Editing a minibinder against the Veg protein

The target was the Veg protein from Clostridia.

Target sequence: MKRNIGELNLVKEKISSLKGETVEMSINRGRKKIDNVSATVKDVYPSVFTVRIESARQPLQTFSYFDILCGNVKIQ

Starting binder sequence: SDIDEIALYVVYEALGDAIKQYPIESPADYRAYIKANKDKIIAKMLYLIASKVPDADEEEKKRIAERAKELMQEILEEAEEEEQ

A model of the two together, with the target as the first chain:
């Protein structure tokens, strides 16, 4: 539990440093569906961040830092 | 402290799970979606406490829950300040 708190802060800092940049994201949608997309990091909030994925029907999407920590979302 | 660290993790996970389905354009959206889902977020925090620290006694679980609610309120207040 304690190490996870520190890791959440490091993830938030990494995502903050990527604000405005376009990155490759791997998104595990469940049911063996993994989306590999190009995403531009938009905004950073205390528990979530937003990205724009122009290839998606809903380009503005929200992810949690926990999604990164648990491996459901990976940024290259 | 251990209480504070557990509470922060619980609030971050519960908030993230509750609002990641929404398109958040601004701090005002962020604050509004948290407020609209407050009861759901609190219920998720209680669930997470029970599952992540099953060996904690009821008093310790209550202290973690109260601290998590305080942290959520602080997050809402910070988001309101950013709107200005």

All structures and changes in binding described here were computed, not measured.

The first step combined D2E and L15M in the binder's first helix, where Asp2 had no lasting target contact and Leu15 lay against the target's Ser47. The predicted effect was inconsequential, and the starting design remained the incumbent, the best so far. Glu2 also made no contact, and Met15 only grazed Ser47.

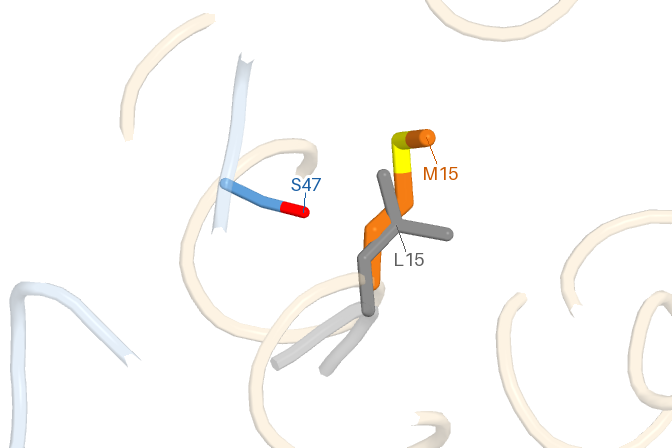
L15M near Ser47, with the old side chain gray, the new one orange and target residues blue. Only one of the repeated predictions is pictured each time, with dashes for its possible hydrogen bonds; only those that persist from model to model count as bonds in the text.

Step 2 paired Y12V with G16Q. Tyr12 had rested on the target's Pro46 and Ser47 and hydrogen-bonded to the Pro46 backbone, while Gly16 had skimmed Ser47, Val48 and Ser64. The pair was predicted to be highly unfavorable, and no reliable pose emerged. Valine may have been too short or glutamine too bulky.

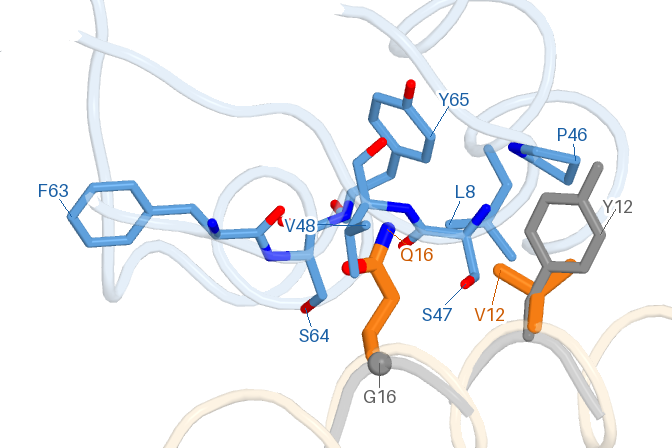
Y12V and G16Q in superposition, near target Pro46, Ser47, Val48 and Ser64.

Step 3 tested E13Q, at a glutamate lying against the target's Phe66. Predicted affinity matched the incumbent's, and the edit was not kept. Gln13 preserved the contact, so the negative charge seemed dispensable.

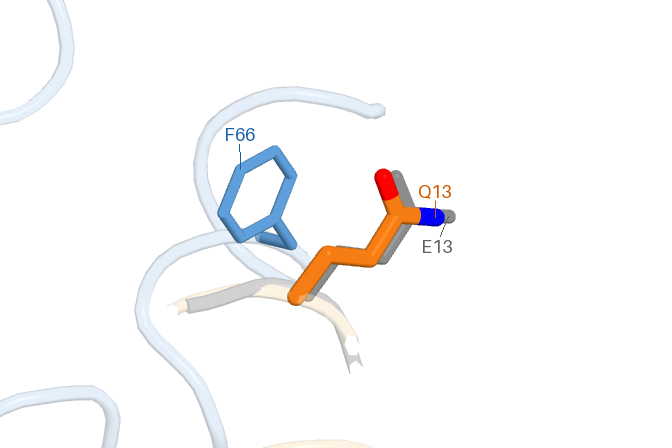
E13Q beside target Phe66.

Step 4 replaced the same glutamate with leucine, E13L. This weakened the modelled interaction. Leu13 still met Phe66, and the binder's Lys20 now pressed against the target's Asp67. The contacts did not explain the loss, though a partly exposed position might prefer a polar side chain.

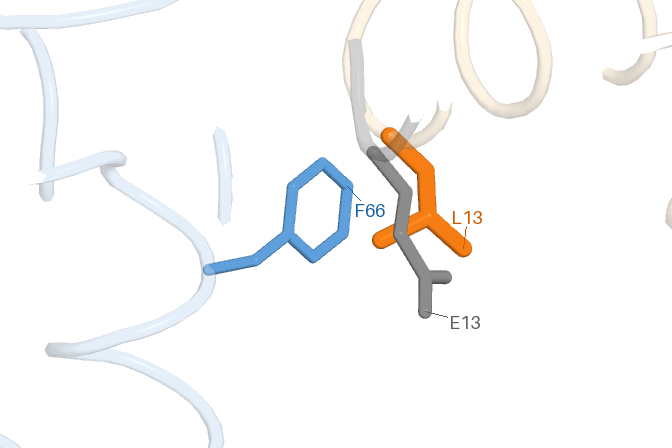
E13L beside target Phe66.

Step 5 introduced I6S, where isoleucine had brushed the target's Met1. The computed verdict was neutral. Ser6 touched and hydrogen-bonded to the target's Arg3, but a bond to a probably mobile terminus may have been worth little.

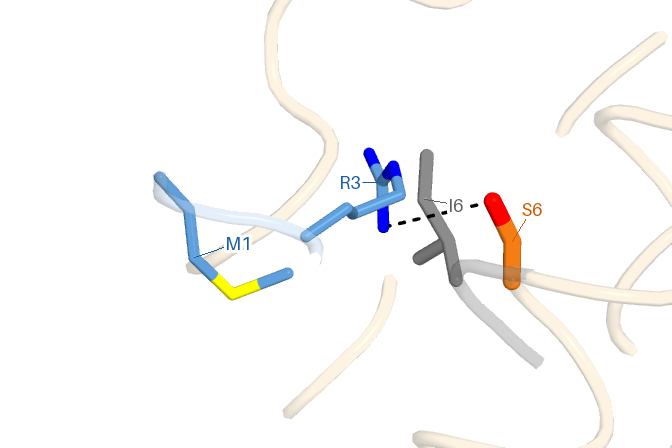
I6S near target Met1 and Arg3.

Step 6 combined E13P, at the Phe66 contact, with Y30Q in the second helix. Tyr30 had nestled against the target's Tyr45, Pro46 and Val48 and hydrogen-bonded to Ser47. The pair was very unfavorable for predicted binding and gave no dependable pose. Proline disrupts helices and glutamine lacks a broad ring, so either could have been responsible.

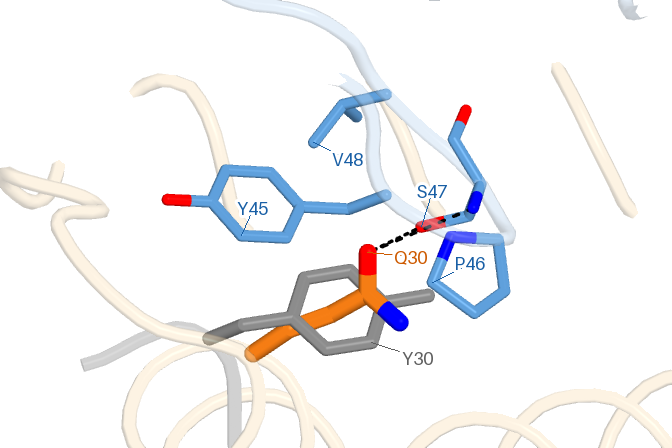
Y30Q among target Tyr45, Pro46, Ser47 and Val48.

Step 7 made E25M in the loop after the first helix. Glu25 had touched the target's Leu60 and formed a backbone hydrogen bond to Lys42. Predicted affinity decreased. Met25 lost that bond and only skimmed Asp43, Tyr45 and Leu60. An acidic residue near the lysine may have helped position the loop.

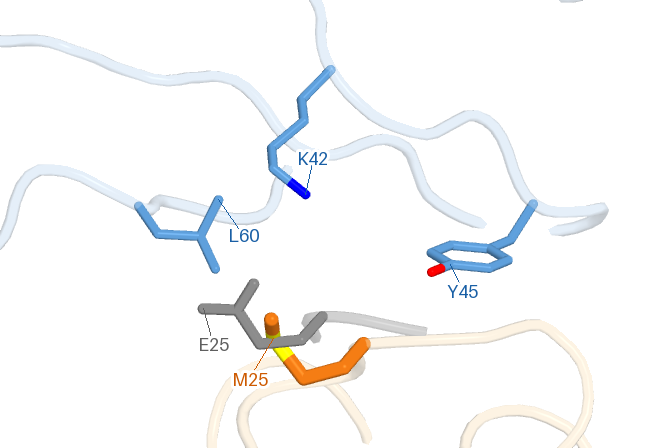
E25M near target Lys42, Tyr45 and Leu60.

Step 8 joined D2W, away from any steady contact, to S26M, whose serine had made a backbone hydrogen bond to the target's Tyr45. The computed interaction became much weaker, with no trustworthy pose. Methionine may have crowded the loop, but the tryptophan could not be ruled out.

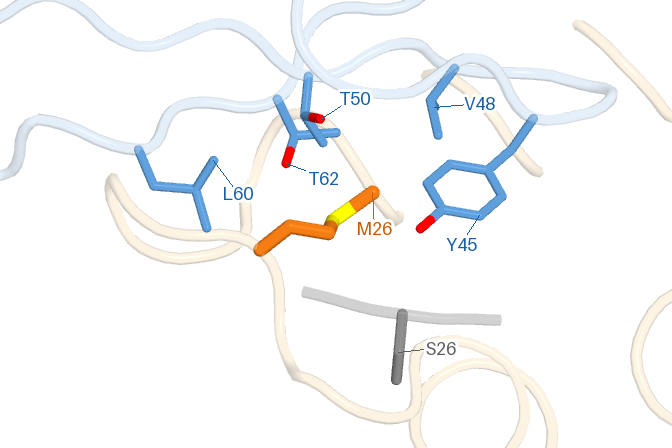
S26M in superposition, near target Tyr45, Val48, Thr50, Leu60 and Thr62.

Step 9 tested Y12M, at the tyrosine contacting the target's Pro46 and Ser47. The predicted effect was negligible. Met12 lost the hydrogen bond, kept both packing contacts and reached the target's Leu8. Added hydrophobic contact plausibly offset the missing bond.

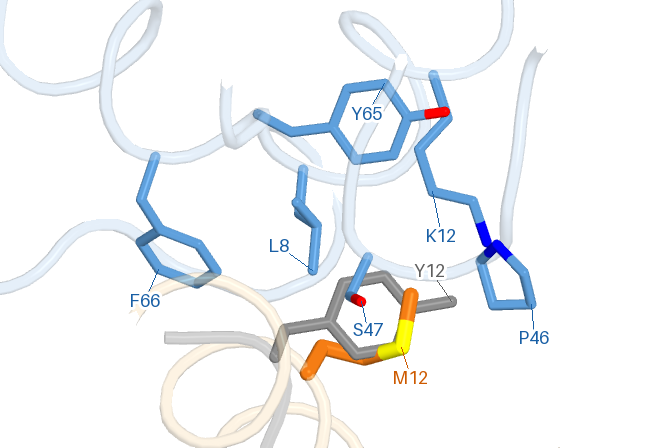
Y12M near target Leu8, Pro46 and Ser47.

Step 10 made Y22N, at a loop residue whose backbone had hydrogen-bonded to the target's Thr62. It was unfavorable for modelled binding. Asn22 hardly reached Thr62, although the binder's Tyr9 gained a bond to the target's Asn4 backbone. The ring may have acted indirectly, by shaping the loop.

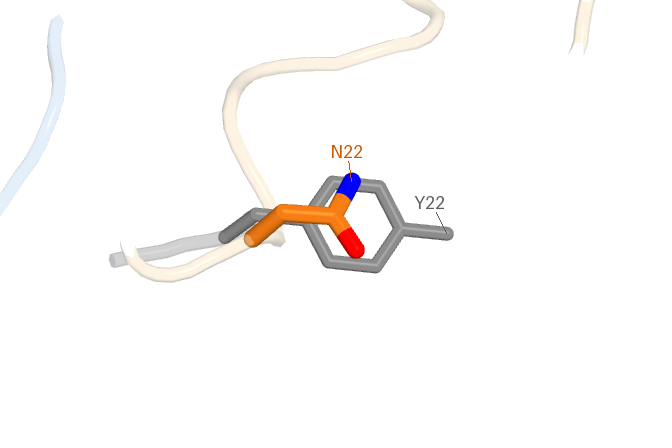
Y22N, with no target residue close enough to be drawn.

Step 11 combined Y12L and E13Q, at the residues facing the target's Pro46, Ser47 and Phe66. Predicted affinity increased, and this variant became the incumbent. Leu12 lay against the target's Leu8 and Ser47, while Gln13 stayed on Phe66. The binder's Tyr30 added a hydrogen bond to the Ser47 backbone, and Glu78 in its third helix met Pro46 and formed a salt bridge with the target's Lys12. Binder Leu15 loosened from Ser47, and the backbone bonds of Tyr22 and Glu25 disappeared. A compact leucine may have let the helices settle closer. E13Q alone had been neutral, which pointed toward Y12L, but that edit was never tested separately.

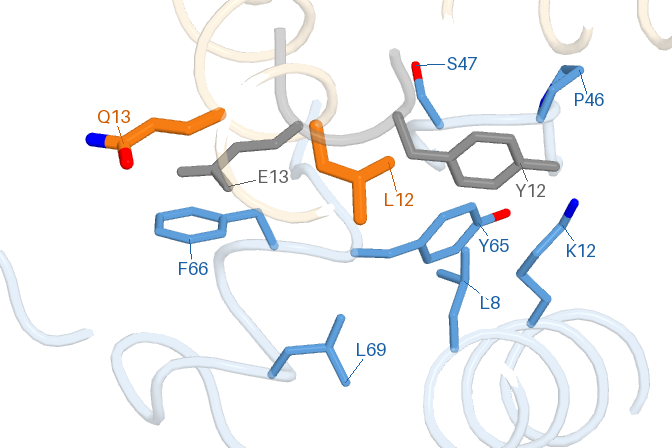
Y12L and E13Q near target Leu8, Lys12, Pro46, Ser47 and Phe66.

Step 12 introduced I75V in the third helix, where isoleucine only just reached the target's Pro46. The modelled interaction became far weaker. Val75 packed against Pro46, but the binder's Ala79 and Glu82 lost their contacts with it. The shorter side chain may have altered how the helix rested on the proline.

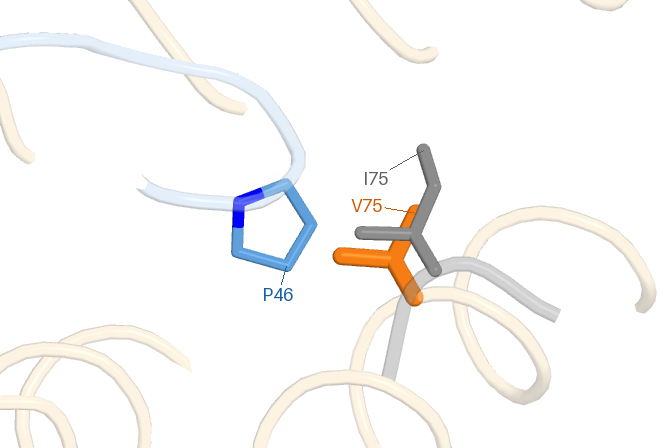
I75V beside target Pro46.

Step 13 paired L8I with I24N. The binder's Leu8 had lain against the target's Ile5 and Leu8, and Ile24 against Tyr45. The computed verdict was strongly detrimental. The binder adopted another pose, in which neither new residue held a contact. Two hydrophobic contacts had been disturbed together, so their shares were unknown.

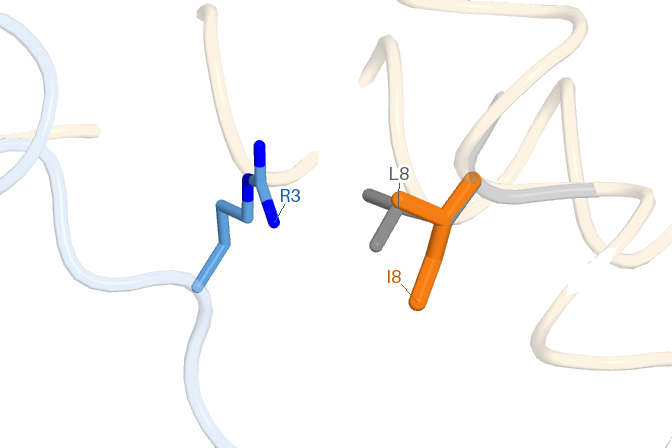
L8I in superposition, near target Arg3.

Step 14 tested Y30T. Tyr30 had covered the target's Tyr45, Pro46 and Val48 and hydrogen-bonded to Ser47, including its backbone. The edit was highly unfavorable for predicted binding. The pose changed, and Thr30 merely brushed Ser47. Threonine retained a hydroxyl but presumably lacked the ring's reach and surface.

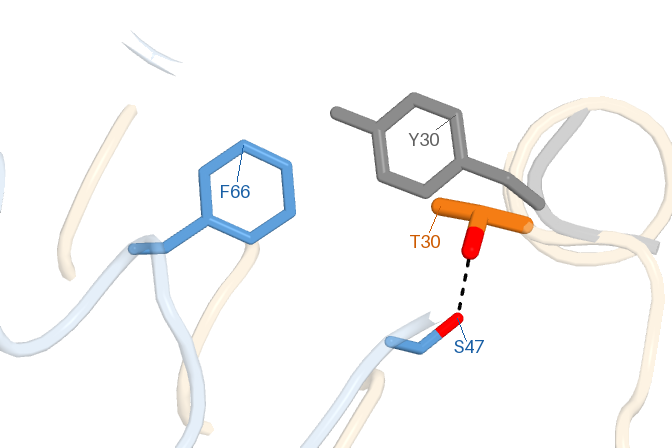
Y30T in superposition, near target Ser47 and Phe66.

Step 15 made L15M alone, where leucine now only grazed the target's Ser47. Predicted affinity rose, and the variant became the incumbent. Met15 settled onto Ser47, while Leu12 gained contact with the target's Phe66 and a backbone hydrogen bond to Ser64. The gain came despite the binder's Glu5 approaching the like-charged target Glu7. The longer, flexible methionine probably closed a gap left after step 11, which would explain why it had brought no benefit alongside D2E in step 1.

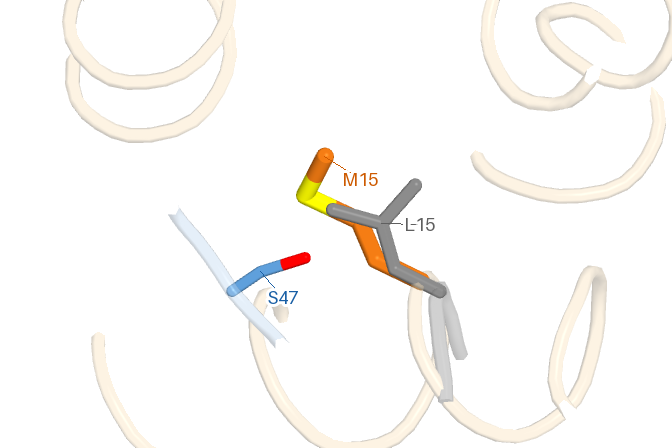
L15M beside target Ser47.

Step 16 combined D2M and E70Q, at positions without persistent target contacts. The computed interaction was neither stronger nor weaker, and the edits were dropped. Both new residues likewise stayed off the interface.

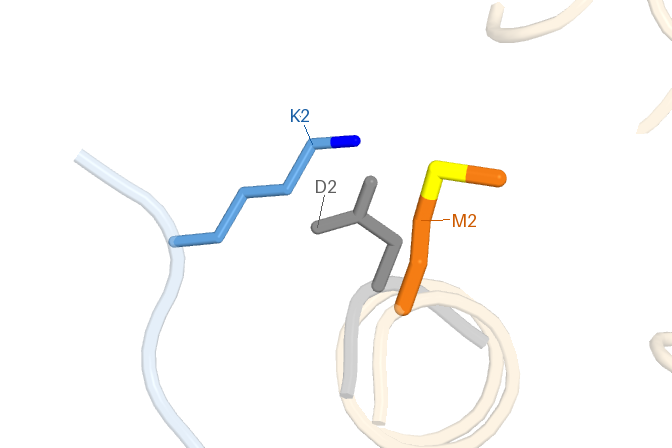
D2M near target Lys2.

Step 17 introduced A79T, where alanine sat against the target's Pro46. The prediction was detrimental. Thr79 kept that contact, but the pose shifted. The binder's Tyr9 left the target's Leu69 and met Met1, and the two Leu8 residues separated, although Tyr22 regained its bond to Thr62. A branched side chain was probably too large here.

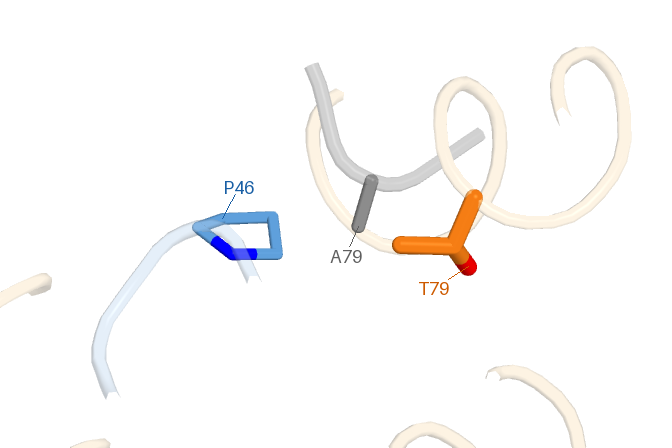
A79T beside target Pro46.

Step 18 paired M15W with E82F, at residues resting on the target's Ser47 and Pro46 respectively. This was very unfavorable for modelled binding. Both contacts survived, Phe82 also reached Tyr45, and the backbone bonds of binder Tyr22 and Glu25 returned. However, Leu12 lost its bond to Ser64, and Tyr30 its bond to the Ser47 backbone. Either ring might have wedged the surfaces apart.

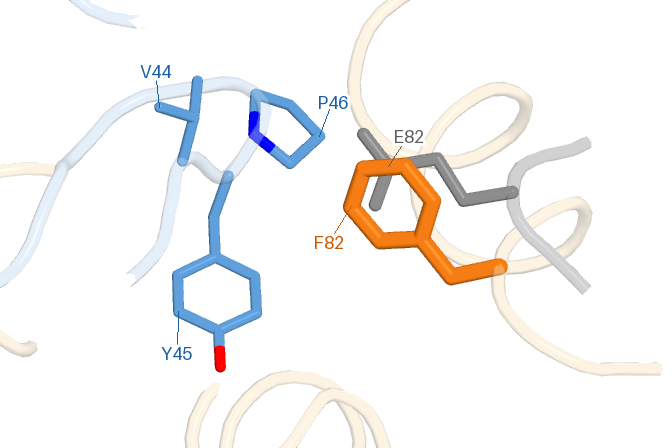
E82F near target Val44, Tyr45 and Pro46.

Step 19 tested Q13M, at the glutamine against the target's Phe66. Predicted affinity fell sharply. Met13 still touched Phe66, but the pose shifted, taking the binder's Tyr9 from Leu69 toward the target's Met1, Asn4 and Ile5 and parting the Leu8 pair. As with E13L, a nonpolar replacement seemed to suit this position poorly.

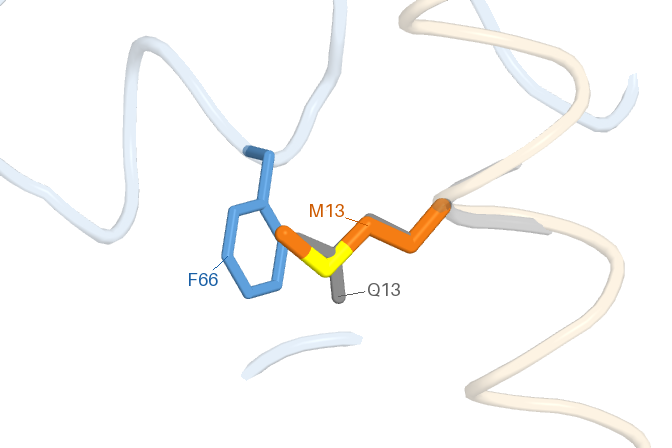
Q13M in superposition, beside target Phe66.

The best design was therefore that of step 15, carrying Y12L, E13Q and L15M. It had a confidently modelled interface and was predicted to bind far better than the starting design.

Final binder sequence: SDIDEIALYVVLQAMGDAIKQYPIESPADYRAYIKANKDKIIAKMLYLIASKVPDADEEEKKRIAERAKELMQEILEEAEEEEQ

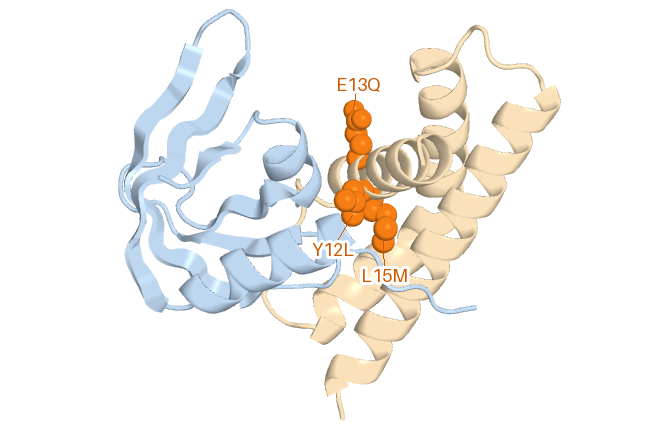
The final complex, with the target pale blue, the binder pale orange and side chains that differ from the start as orange spheres.

Overall, the predictions favored a close fit around the target's loop from Tyr45 to Val48. On the binder, this meant a large, hydrogen-bonding tyrosine at 30, a flexible methionine at 15, and isoleucine at 75 with a small alanine at 79 against Pro46. Leucine at 12, tested together with glutamine at 13, linked the target's Leu8, Ser47 and Phe66. Position 13 favored polar glutamine or glutamate, even beside an aromatic ring.

The best model also retained hydrophobic contacts from binder Leu8, Tyr9, Ile19 and Ile24, and salt bridges from Lys20 and Glu78 to the target's Asp67 and Lys12, though none of these was tested alone. The predictions argued against shrinking positions 30 or 75, enlarging 79, placing leucine or methionine at 13, adding bulky rings at 15 and 82 together, or making the loop edits tried at 22 and 25.